# Reading a nanobody interface, one mutant at a time

The target is a thioredoxin domain-containing protein from the PVC group of bacteria: MSVQKIEFTDANFDAETREGLSVVCFEDPLDRECRKEAAFVEKAANTIAERIKLGNCDIENCPTLAERFRVTSIPTILIIRDGKEVERLTGFRHEKALVKHLKKHVGDDLQDL

The starting binder is a nanobody, numbered sequentially along its chain: QVQLQESGGGLVQAGGSLRLSCAASGRTDEIESTGWFRQAPGKEREFVAAVDWSSSSGYNADSVKGRFTISRDNAKNTVSLQMNSLKPEDTAVYYCAARLPHSSGRFADLYWGQGTQVTVSS

Co-folded model of the target and the binder:
Amino acid sequence: MSVQKIEFTDANFDAETREGLSVVCFEDPLDRECRKEAAFVEKAANTIAERIKLGNCDIENCPTLAERFRVTSIPTILIIRDGKEVERLTGFRHEKALVKHLKKHVGDDLQDL
Amino acid sequence: QVQLQESGGGLVQAGGSLRLSCAASGRTDEIESTGWFRQAPGKEREFVAAVDWSSSSGYNADSVKGRFTISRDNAKNTVSLQMNSLKPEDTAVYYCAARLPHSSGRFADLYWGQGTQVTVSS
């Protein structure tokens, strides 16, 4: 049940997020809070029963995605289910809070695990 | 616009030391932080260390904690990475990066140096 790490780009985003559960992190790699948040997101994603595609978007890889999703602050986490944004988390959150938000969106047959 | 020039890379035996420097020019008065990343052949770029310019507070990746020290010389607009107890797995191209405020206030602007090779032989 490992996380599938993906480097999201403008080119691969739609194809990679079309099916399943994806977690997209808008962040700055030099920002301390973003780096701490990324660690918590990975830990939280590893506790979820469904395999999650986890990746970051930074200005070099995703210059248009931040505009498309109207992301105005970092860190910002988008939870995408089958190609559709189902939740957006802005600001820093600890692992337990992230698990709680992710569990809301796992497949129905995995909800009780 | 900010320009970054790395220096100090080279070949060193395991257990040895190197000191990398990153000299900034241009819009240096708005730099918020400067850091080091590294990339070995066939691997993803990895964060190494960064320092905040306002506080001069630095922080390191766990993989180099206790061995590498980042520091800033405000008078020279230079950030240095002291690398001690080097191991062959530290072999990589080391990149300096600087974070500045984005003009629109949405994301930071990142500026990168061209990289300097560090090779650690056994």

The site of interest on the target includes a loop from Asp28 to Asp31, helical residues Arg32, Glu33 and Arg35, the stretch from Asp58 to Asn61, and Lys5, Ser73 and Ile74. All structures and binding outcomes here come from computation, not measurement.

Each mutant is compared with the baseline, the best design so far. The first baseline is the starting nanobody, which has no reliably modelled position on the target.

## 1. Positions 57, 98 and 105

What happens with p.Ser57Trp in CDR2 and p.Ala98Lys and p.Gly105Ser in CDR3? None of the original residues has a known partner.

Prediction: The mutant scores below the baseline. It still finds no dependable placement, so contacts cannot explain the decline.

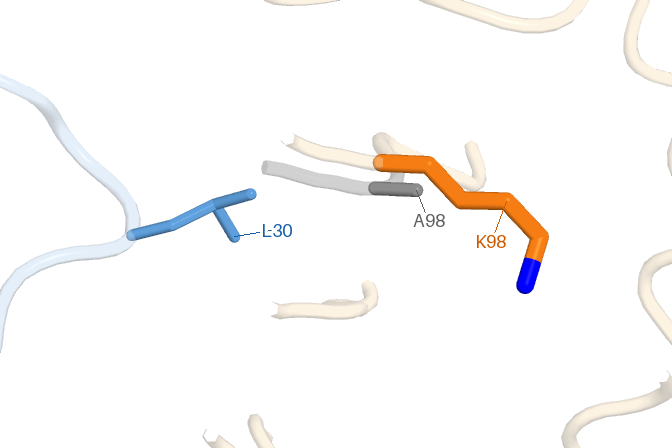
The p.Ala98Lys edit near target Leu30, with the old side chain gray, the new one orange and the target blue. Each close-up shows one of several predicted models, with close polar atoms joined by dashes; the description keeps to bonds found in a majority of the models.

## 2. Positions 35, 57, 97 and 102

How does the nanobody fare with p.Gly35Glu, p.Ser57Gly, p.Ala97Ser and p.His102Arg, spread over all three CDRs and again without contacts to guide us?

Prediction: The calculation disfavors this set. Docking remains uncertain, leaving the cause unknown.

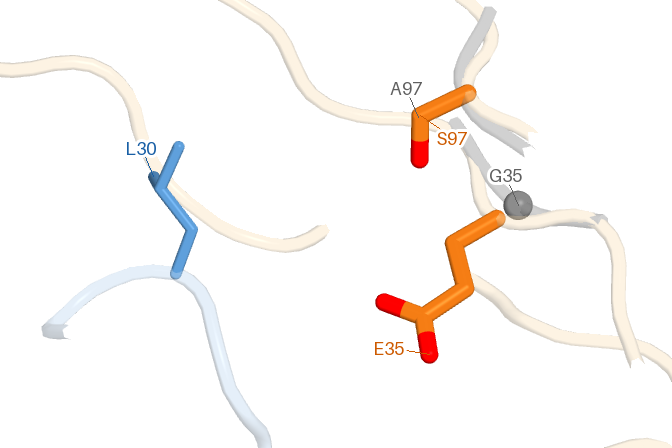
The p.Gly35Glu and p.Ala97Ser edits, superposed, with target Leu30.

## 3. Positions 33, 35 and 98

Do p.Ser33Arg and p.Gly35Gln in CDR1, with p.Ala98Ser in CDR3, make a difference? All enlarge small residues whose partners are unknown.

Prediction: Predicted affinity stays about level. The added polar groups yield no trustworthy interface, and the baseline stands.

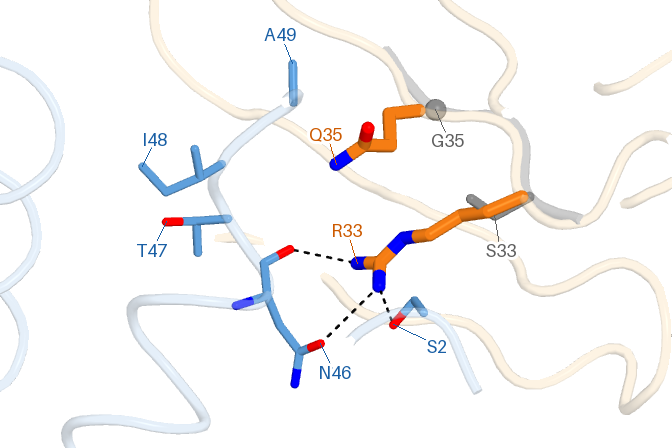
The p.Ser33Arg and p.Gly35Gln edits, superposed, with target Ser2 and Asn46 to Ala49.

## 4. Positions 50, 57, 99 and 107

What about p.Ala50Trp and p.Ser57Pro in CDR2, plus p.Arg99Leu and p.Phe107Tyr in CDR3? These residues also lack established contacts.

Prediction: Predicted affinity falls. With the binder's location still unsettled, no structural reason can be given.

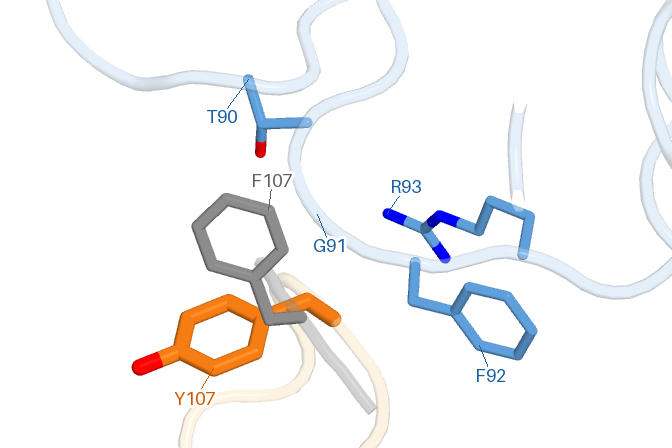
The p.Phe107Tyr edit, superposed, with target Thr90 to Arg93.

## 5. Positions 101, 107 and 110

What follows from p.Pro101Lys, p.Phe107Tyr and p.Leu110Arg, which add two positive charges and a hydroxyl to a CDR3 with no defined partners?

Prediction: Predicted affinity rises sharply, and this mutant becomes the baseline. A clear interface appears. Binder Arg110 forms salt bridges with target Asp28 and Asp58 and lies against Leu30 and Glu60. Binder Tyr107 rests on target Ile59, Thr72 and Ile74 and hydrogen-bonds to the Val71 backbone, while binder Lys101 makes no lasting contact.

A cation among acids and a ring on hydrophobic side chains plausibly anchor the loop together. Tyr107 did not rescue mutant 4, and no edit is isolated here.

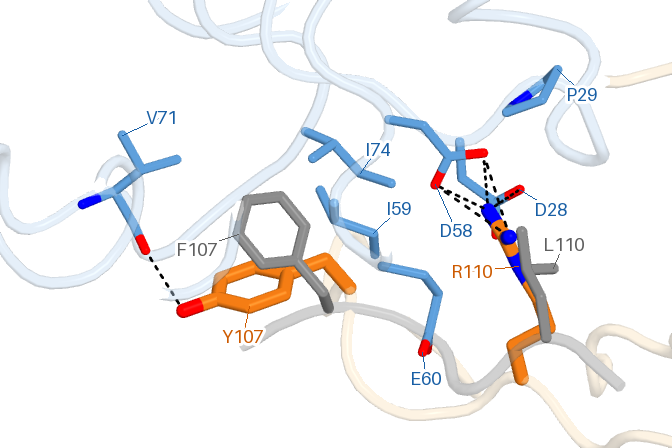
The p.Phe107Tyr and p.Leu110Arg edits with target Asp28, Asp58, Ile59, Glu60 and Ile74.

## 6. Positions 99, 104 and 108

How do the CDR3 edits p.Arg99Lys, p.Ser104Pro and p.Ala108Thr compare? Binder Arg99 pairs with target Asp28 and Asp31 and leans on Leu30; the other two have no persistent partner.

Prediction: The modelled interaction is essentially unchanged, so the baseline stays. Binder Lys99 keeps target Asp31 and Leu30 but loses Asp28, and the other new residues remain unengaged. Lysine seems an adequate cation here.

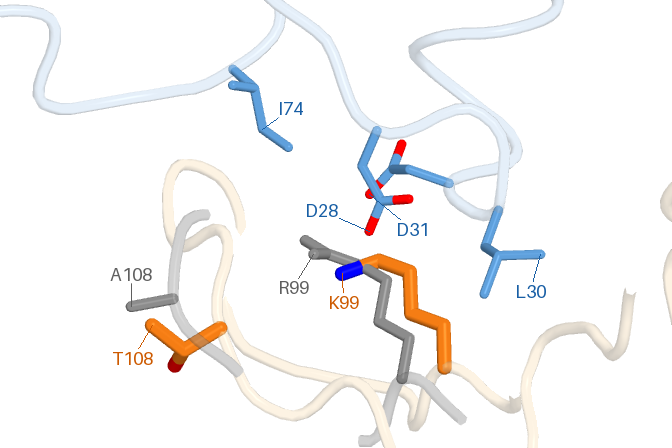
The p.Arg99Lys and p.Ala108Thr edits with target Asp28, Leu30, Asp31 and Ile74.

## 7. Positions 52, 99, 106 and 108

What if p.Arg99Lys comes with p.Asp52Arg, p.Arg106Leu and p.Ala108Gly? In CDR2, Asp52 forms salt bridges with target Arg32 and Arg35. Binder Arg99 holds its two aspartates, Arg106 grazes target Ile74, and Ala108 is free.

Prediction: This mutant scores far below the baseline and loses its defined placement. The likeliest cause is the charge reversal, which would set binder Arg52 against two target arginines.

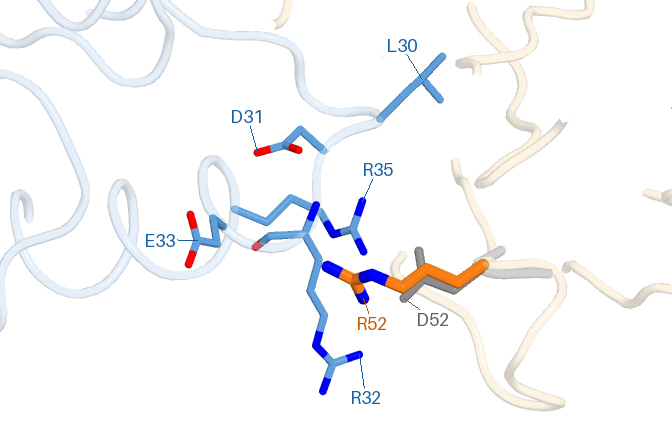
The p.Asp52Arg edit, superposed, with target Leu30 to Glu33 and Arg35.

## 8. Positions 99, 103, 106 and 109

And if p.Arg99Lys accompanies p.Ser103Pro, p.Arg106Thr and p.Asp109Pro? Of these CDR3 residues, Arg99 engages target Asp28, Leu30 and Asp31, Arg106 brushes Ile74, and the others make no regular contact.

Prediction: The modelled interaction gets stronger, and all four edits enter the baseline. Binder Lys99 bridges both aspartates, Thr106 and Pro109 touch only lightly, and Pro103 stays clear. Three hydrogen bonds appear elsewhere: binder His102 to target Asp31, Ser104 to Glu33, and Tyr107 to Glu60. The prolines may stiffen the loop in a useful shape, and losing binder Asp109 may ease repulsion near the target's acids.

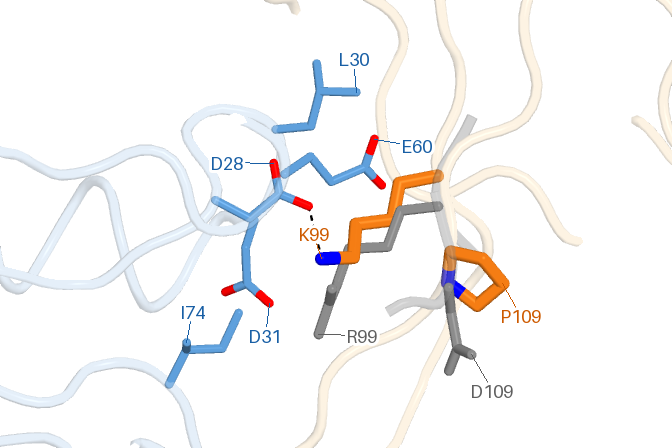
The p.Arg99Lys and p.Asp109Pro edits with target Asp28, Leu30, Asp31 and Glu60.

## 9. Positions 97, 102 and 104

What do p.Ala97Tyr, p.His102Tyr and p.Ser104Lys do to CDR3? Binder Ala97 just reaches target Leu30, while His102 and Ser104 hydrogen-bond to target Asp31 and Glu33, respectively.

Prediction: Predicted affinity decreases steeply, and no reliable complex remains. All three side chains grow, so crowding is plausible, perhaps where tyrosine replaces the small alanine beside target Leu30.

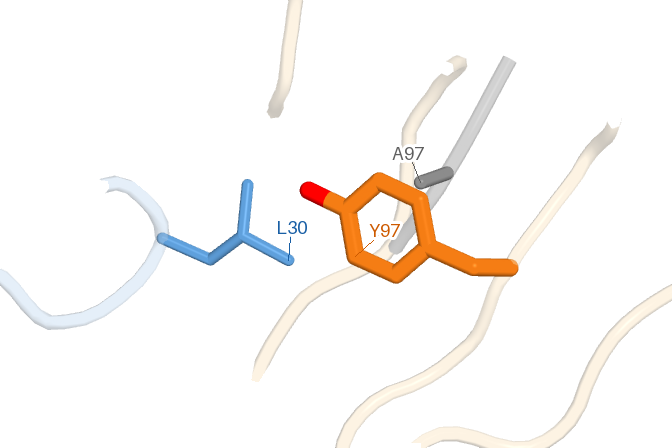
The p.Ala97Tyr edit with target Leu30.

## 10. Positions 106, 107 and 110

Consider p.Thr106Glu, p.Tyr107Trp and p.Arg110Tyr. Binder Thr106 skims target Asp31 and Ile74; Tyr107 covers target Asp28, Ile59, Glu60 and Ile74; and Arg110 now pairs with target Asp28, Asp58 and Glu60. Which way does the model move?

Prediction: The modelled interaction gets weaker. Binder Tyr110 retains packing and hydrogen-bonds to target Asp28, but cannot form salt bridges. Binder Trp107 meets target Ile59, Val71 and Ile74 without the Glu60 hydrogen bond, and binder Glu106 remains peripheral. Lost charge pairing probably contributes.

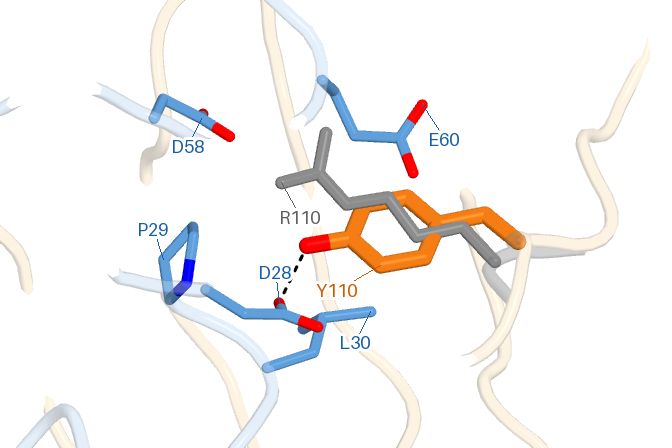
The p.Arg110Tyr edit with target Asp28, Leu30, Asp58 and Glu60.

## 11. Positions 59, 104, 107 and 110

Where do p.Tyr59Arg, p.Ser104Leu, p.Tyr107Pro and p.Arg110His lead? In CDR2, Tyr59 lies against target Arg35. Binder Ser104 bonds to target Glu33, Tyr107 covers the two isoleucines, and Arg110 holds three acids.

Prediction: The calculation strongly disfavors the mutant, which has no credible docking. Proline lacks the aromatic surface, histidine is mostly neutral, and binder Arg59 could repel target Arg35. Any of these might contribute.

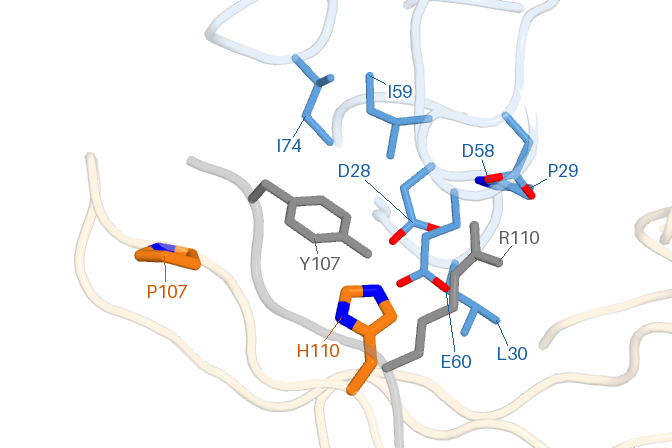
The p.Arg110His and p.Tyr107Pro edits, superposed, with target Asp28, Asp58, Ile59, Glu60 and Ile74.

## 12. Positions 35, 59 and 110

What is the effect of p.Gly35Asp, p.Tyr59Leu and p.Arg110Lys? In CDR1, Gly35 lightly touches target Leu30; binder Tyr59 meets target Arg35, and Arg110 sits in the acidic cluster.

Prediction: Predicted affinity falls a long way, and the placement becomes uncertain. Lysine keeps the charge but may not span three acids as arginine can. An aspartate beside target Leu30, or the missing ring at binder position 59, could equally be responsible.

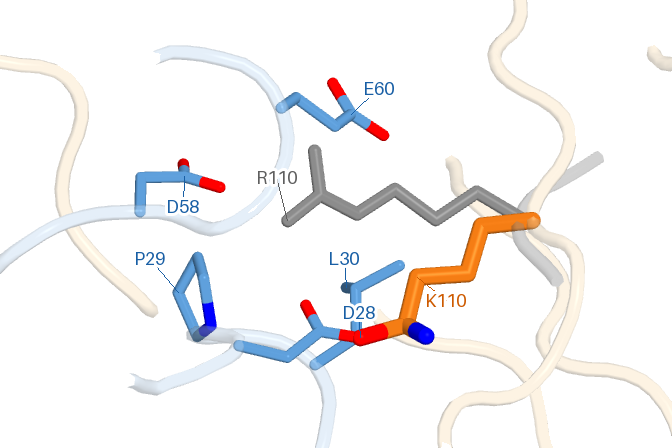
The p.Arg110Lys edit with target Asp28, Leu30, Asp58 and Glu60.

## 13. Positions 32, 34, 108 and 109

How about p.Glu32Leu and p.Thr34Glu in CDR1, with p.Ala108Ser and p.Pro109Arg in CDR3? Binder Glu32 sits near the like-charged target Asp31. The other three graze target Leu30, Asp28 and Glu60, respectively.

Prediction: The mutant scores below the baseline. Of the new residues, only Glu34 touches the target, faintly. The binder shifts, gaining contacts with target Pro29, Leu30 and Arg32, but its framework residues Arg45 and Asp62 let go of target Asn61 and Lys5. That rearrangement may outweigh the relief of repulsion.

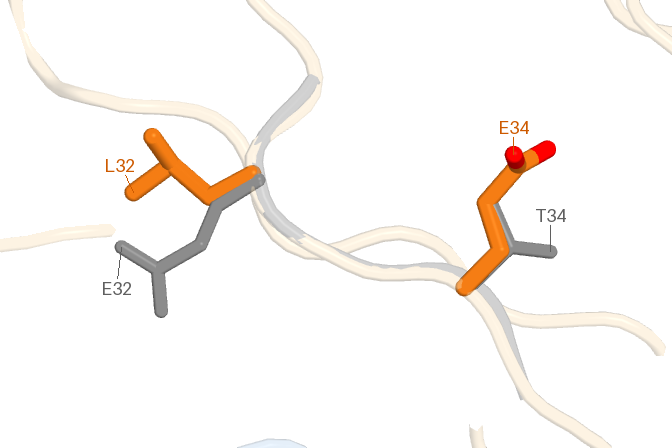
The p.Glu32Leu and p.Thr34Glu edits, superposed, with no target residue near enough to draw.

## 14. Positions 104, 105 and 110

What comes of p.Ser104Glu, p.Gly105Leu and p.Arg110Met? Binder Ser104 bonds to target Glu33, the Gly105 backbone bonds to target Glu33 and Ile74, and Arg110 supplies three salt bridges.

Prediction: The modelled interaction gets much weaker, with no convincing placement. Methionine cannot pair with acids, binder Glu104 would face another glutamate, and leucine may disturb the close backbone approach.

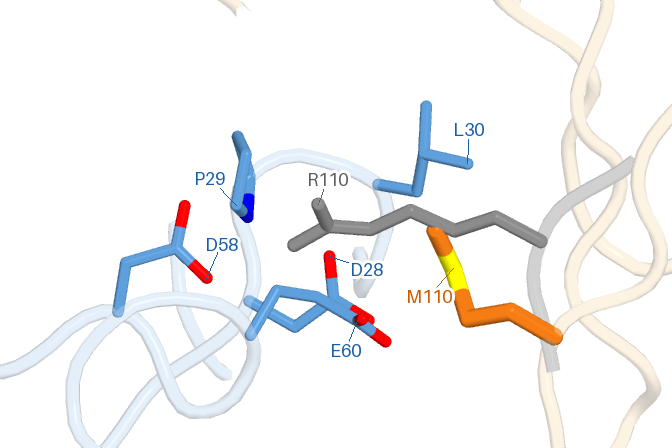
The p.Arg110Met edit with target Asp28, Leu30, Asp58 and Glu60.

## 15. Positions 33, 107 and 110

How does p.Arg110Tyr fare alongside p.Ser33His and p.Tyr107Ile? In CDR1, Ser33 hydrogen-bonds to the target Leu30 backbone. Binder Tyr107 bonds to target Glu60, one of Arg110's three acidic partners.

Prediction: Predicted affinity decreases. Binder His33 keeps the backbone bond and adds packing, while Ile107 meets target Ile59 and Thr72 to Ile74 but loses Glu60. Binder Tyr110 again offers only packing and a hydrogen bond to target Asp28. Salt bridges to target Lys5 and Asp31 also disappear, suggesting that packing cannot replace the charge network.

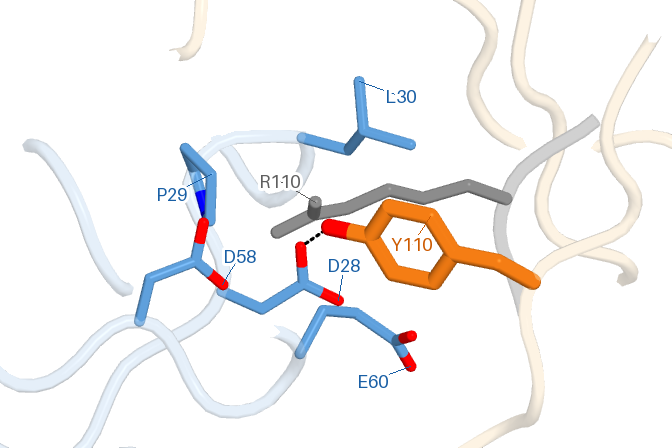
The p.Arg110Tyr edit with target Asp28, Pro29, Leu30, Asp58 and Glu60.

## 16. Positions 104, 105 and 110

What results from p.Ser104Ala, p.Gly105Gln and p.Arg110Gly? The first two binder residues hydrogen-bond to target Glu33, Gly105 also to Ile74, and Arg110 occupies the acidic cluster.

Prediction: The calculation disfavors this combination, though the binder stays docked. Its Ala104 loses contact, Gln105 lies against target Gly91, and Gly110 only brushes target Glu60. Binder Lys99 also loses its bridge to target Asp31. So many missing polar links probably explain the decline.

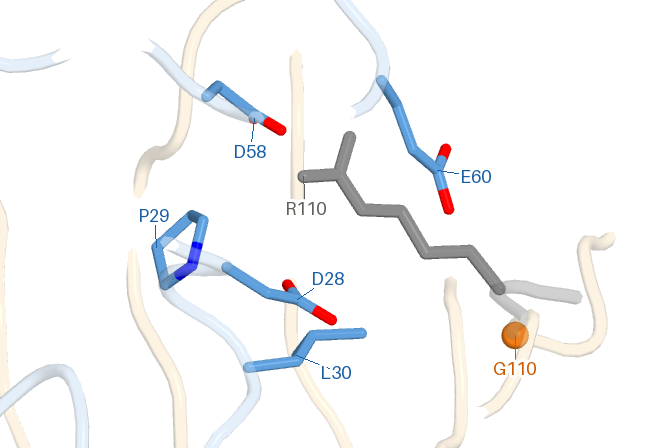
The p.Arg110Gly edit with target Asp28, Leu30, Asp58 and Glu60.

## 17. Positions 28, 34 and 102

What do p.Thr28Ile and p.Thr34Val in CDR1 bring, together with p.His102Thr in CDR3? Binder Thr28 has no regular partner, Thr34 grazes target Leu30, and His102 hydrogen-bonds to target Asp31.

Prediction: Predicted affinity increases, making this the baseline. Binder Ile28 and Val34 make no stable contact, and Thr102 merely skims target Asp31. Elsewhere, binder Ser33 settles against target Leu30 and binder Tyr59 hydrogen-bonds to target Arg35 and the Pro29 backbone, although binder Lys99 releases target Asp28. The benefit looks indirect, perhaps from altered loop shape.

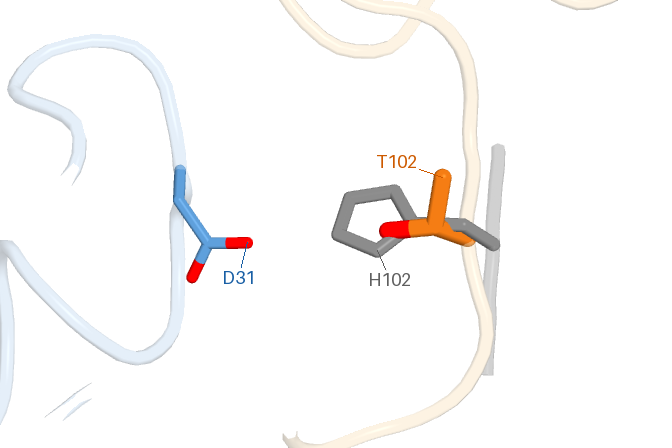
The p.His102Thr edit with target Asp31.

## What the predictions favor

The best design combines the edits of mutants 5, 8 and 17, with a confidently modelled interface and predicted binding far above the start: QVQLQESGGGLVQAGGSLRLSCAASGRIDEIESVGWFRQAPGKEREFVAAVDWSSSSGYNADSVKGRFTISRDNAKNTVSLQMNSLKPEDTAVYYCAAKLKTPSGTYAPRYWGQGTQVTVSS

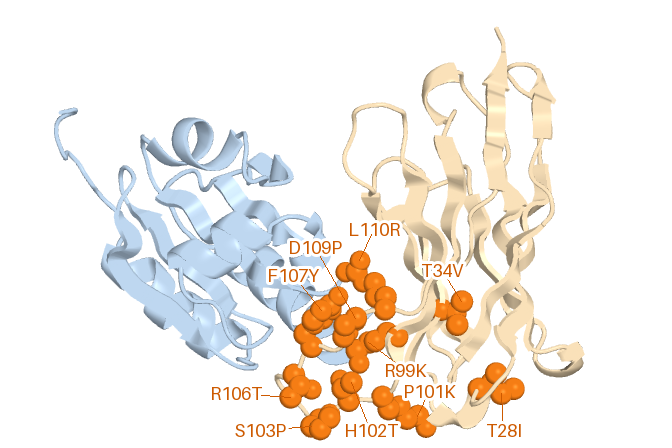
The final complex, with the target pale blue, the binder pale orange and side chains that differ from the start as orange spheres.

The predictions favor positive charge facing the target's acids: arginine at binder position 110 for Asp28, Asp58 and Glu60, and lysine or arginine at binder position 99 for Asp31. Every mutant replacing Arg110 scores lower, though each carries other edits. Tyrosine at binder position 107 suits target Ile59 and Ile74 while also bonding to Glu60.

The target's basic residues call for different partners: binder Asp52 for Arg32, Tyr59 for Arg35, and framework Asp62 for Lys5. Binder Phe37 covers target Pro29 and Leu30, helped by Phe47 at Pro29. Small Ser104 and Gly105 let CDR3 hydrogen-bond to target Glu33 and the Ile74 backbone.

With the caution that edits always come in groups, the calculations argue against removing Arg110 or the Tyr107 hydroxyl, reversing the charge at binder position 52, and enlarging binder Gly35 or Ala97 beside target Leu30.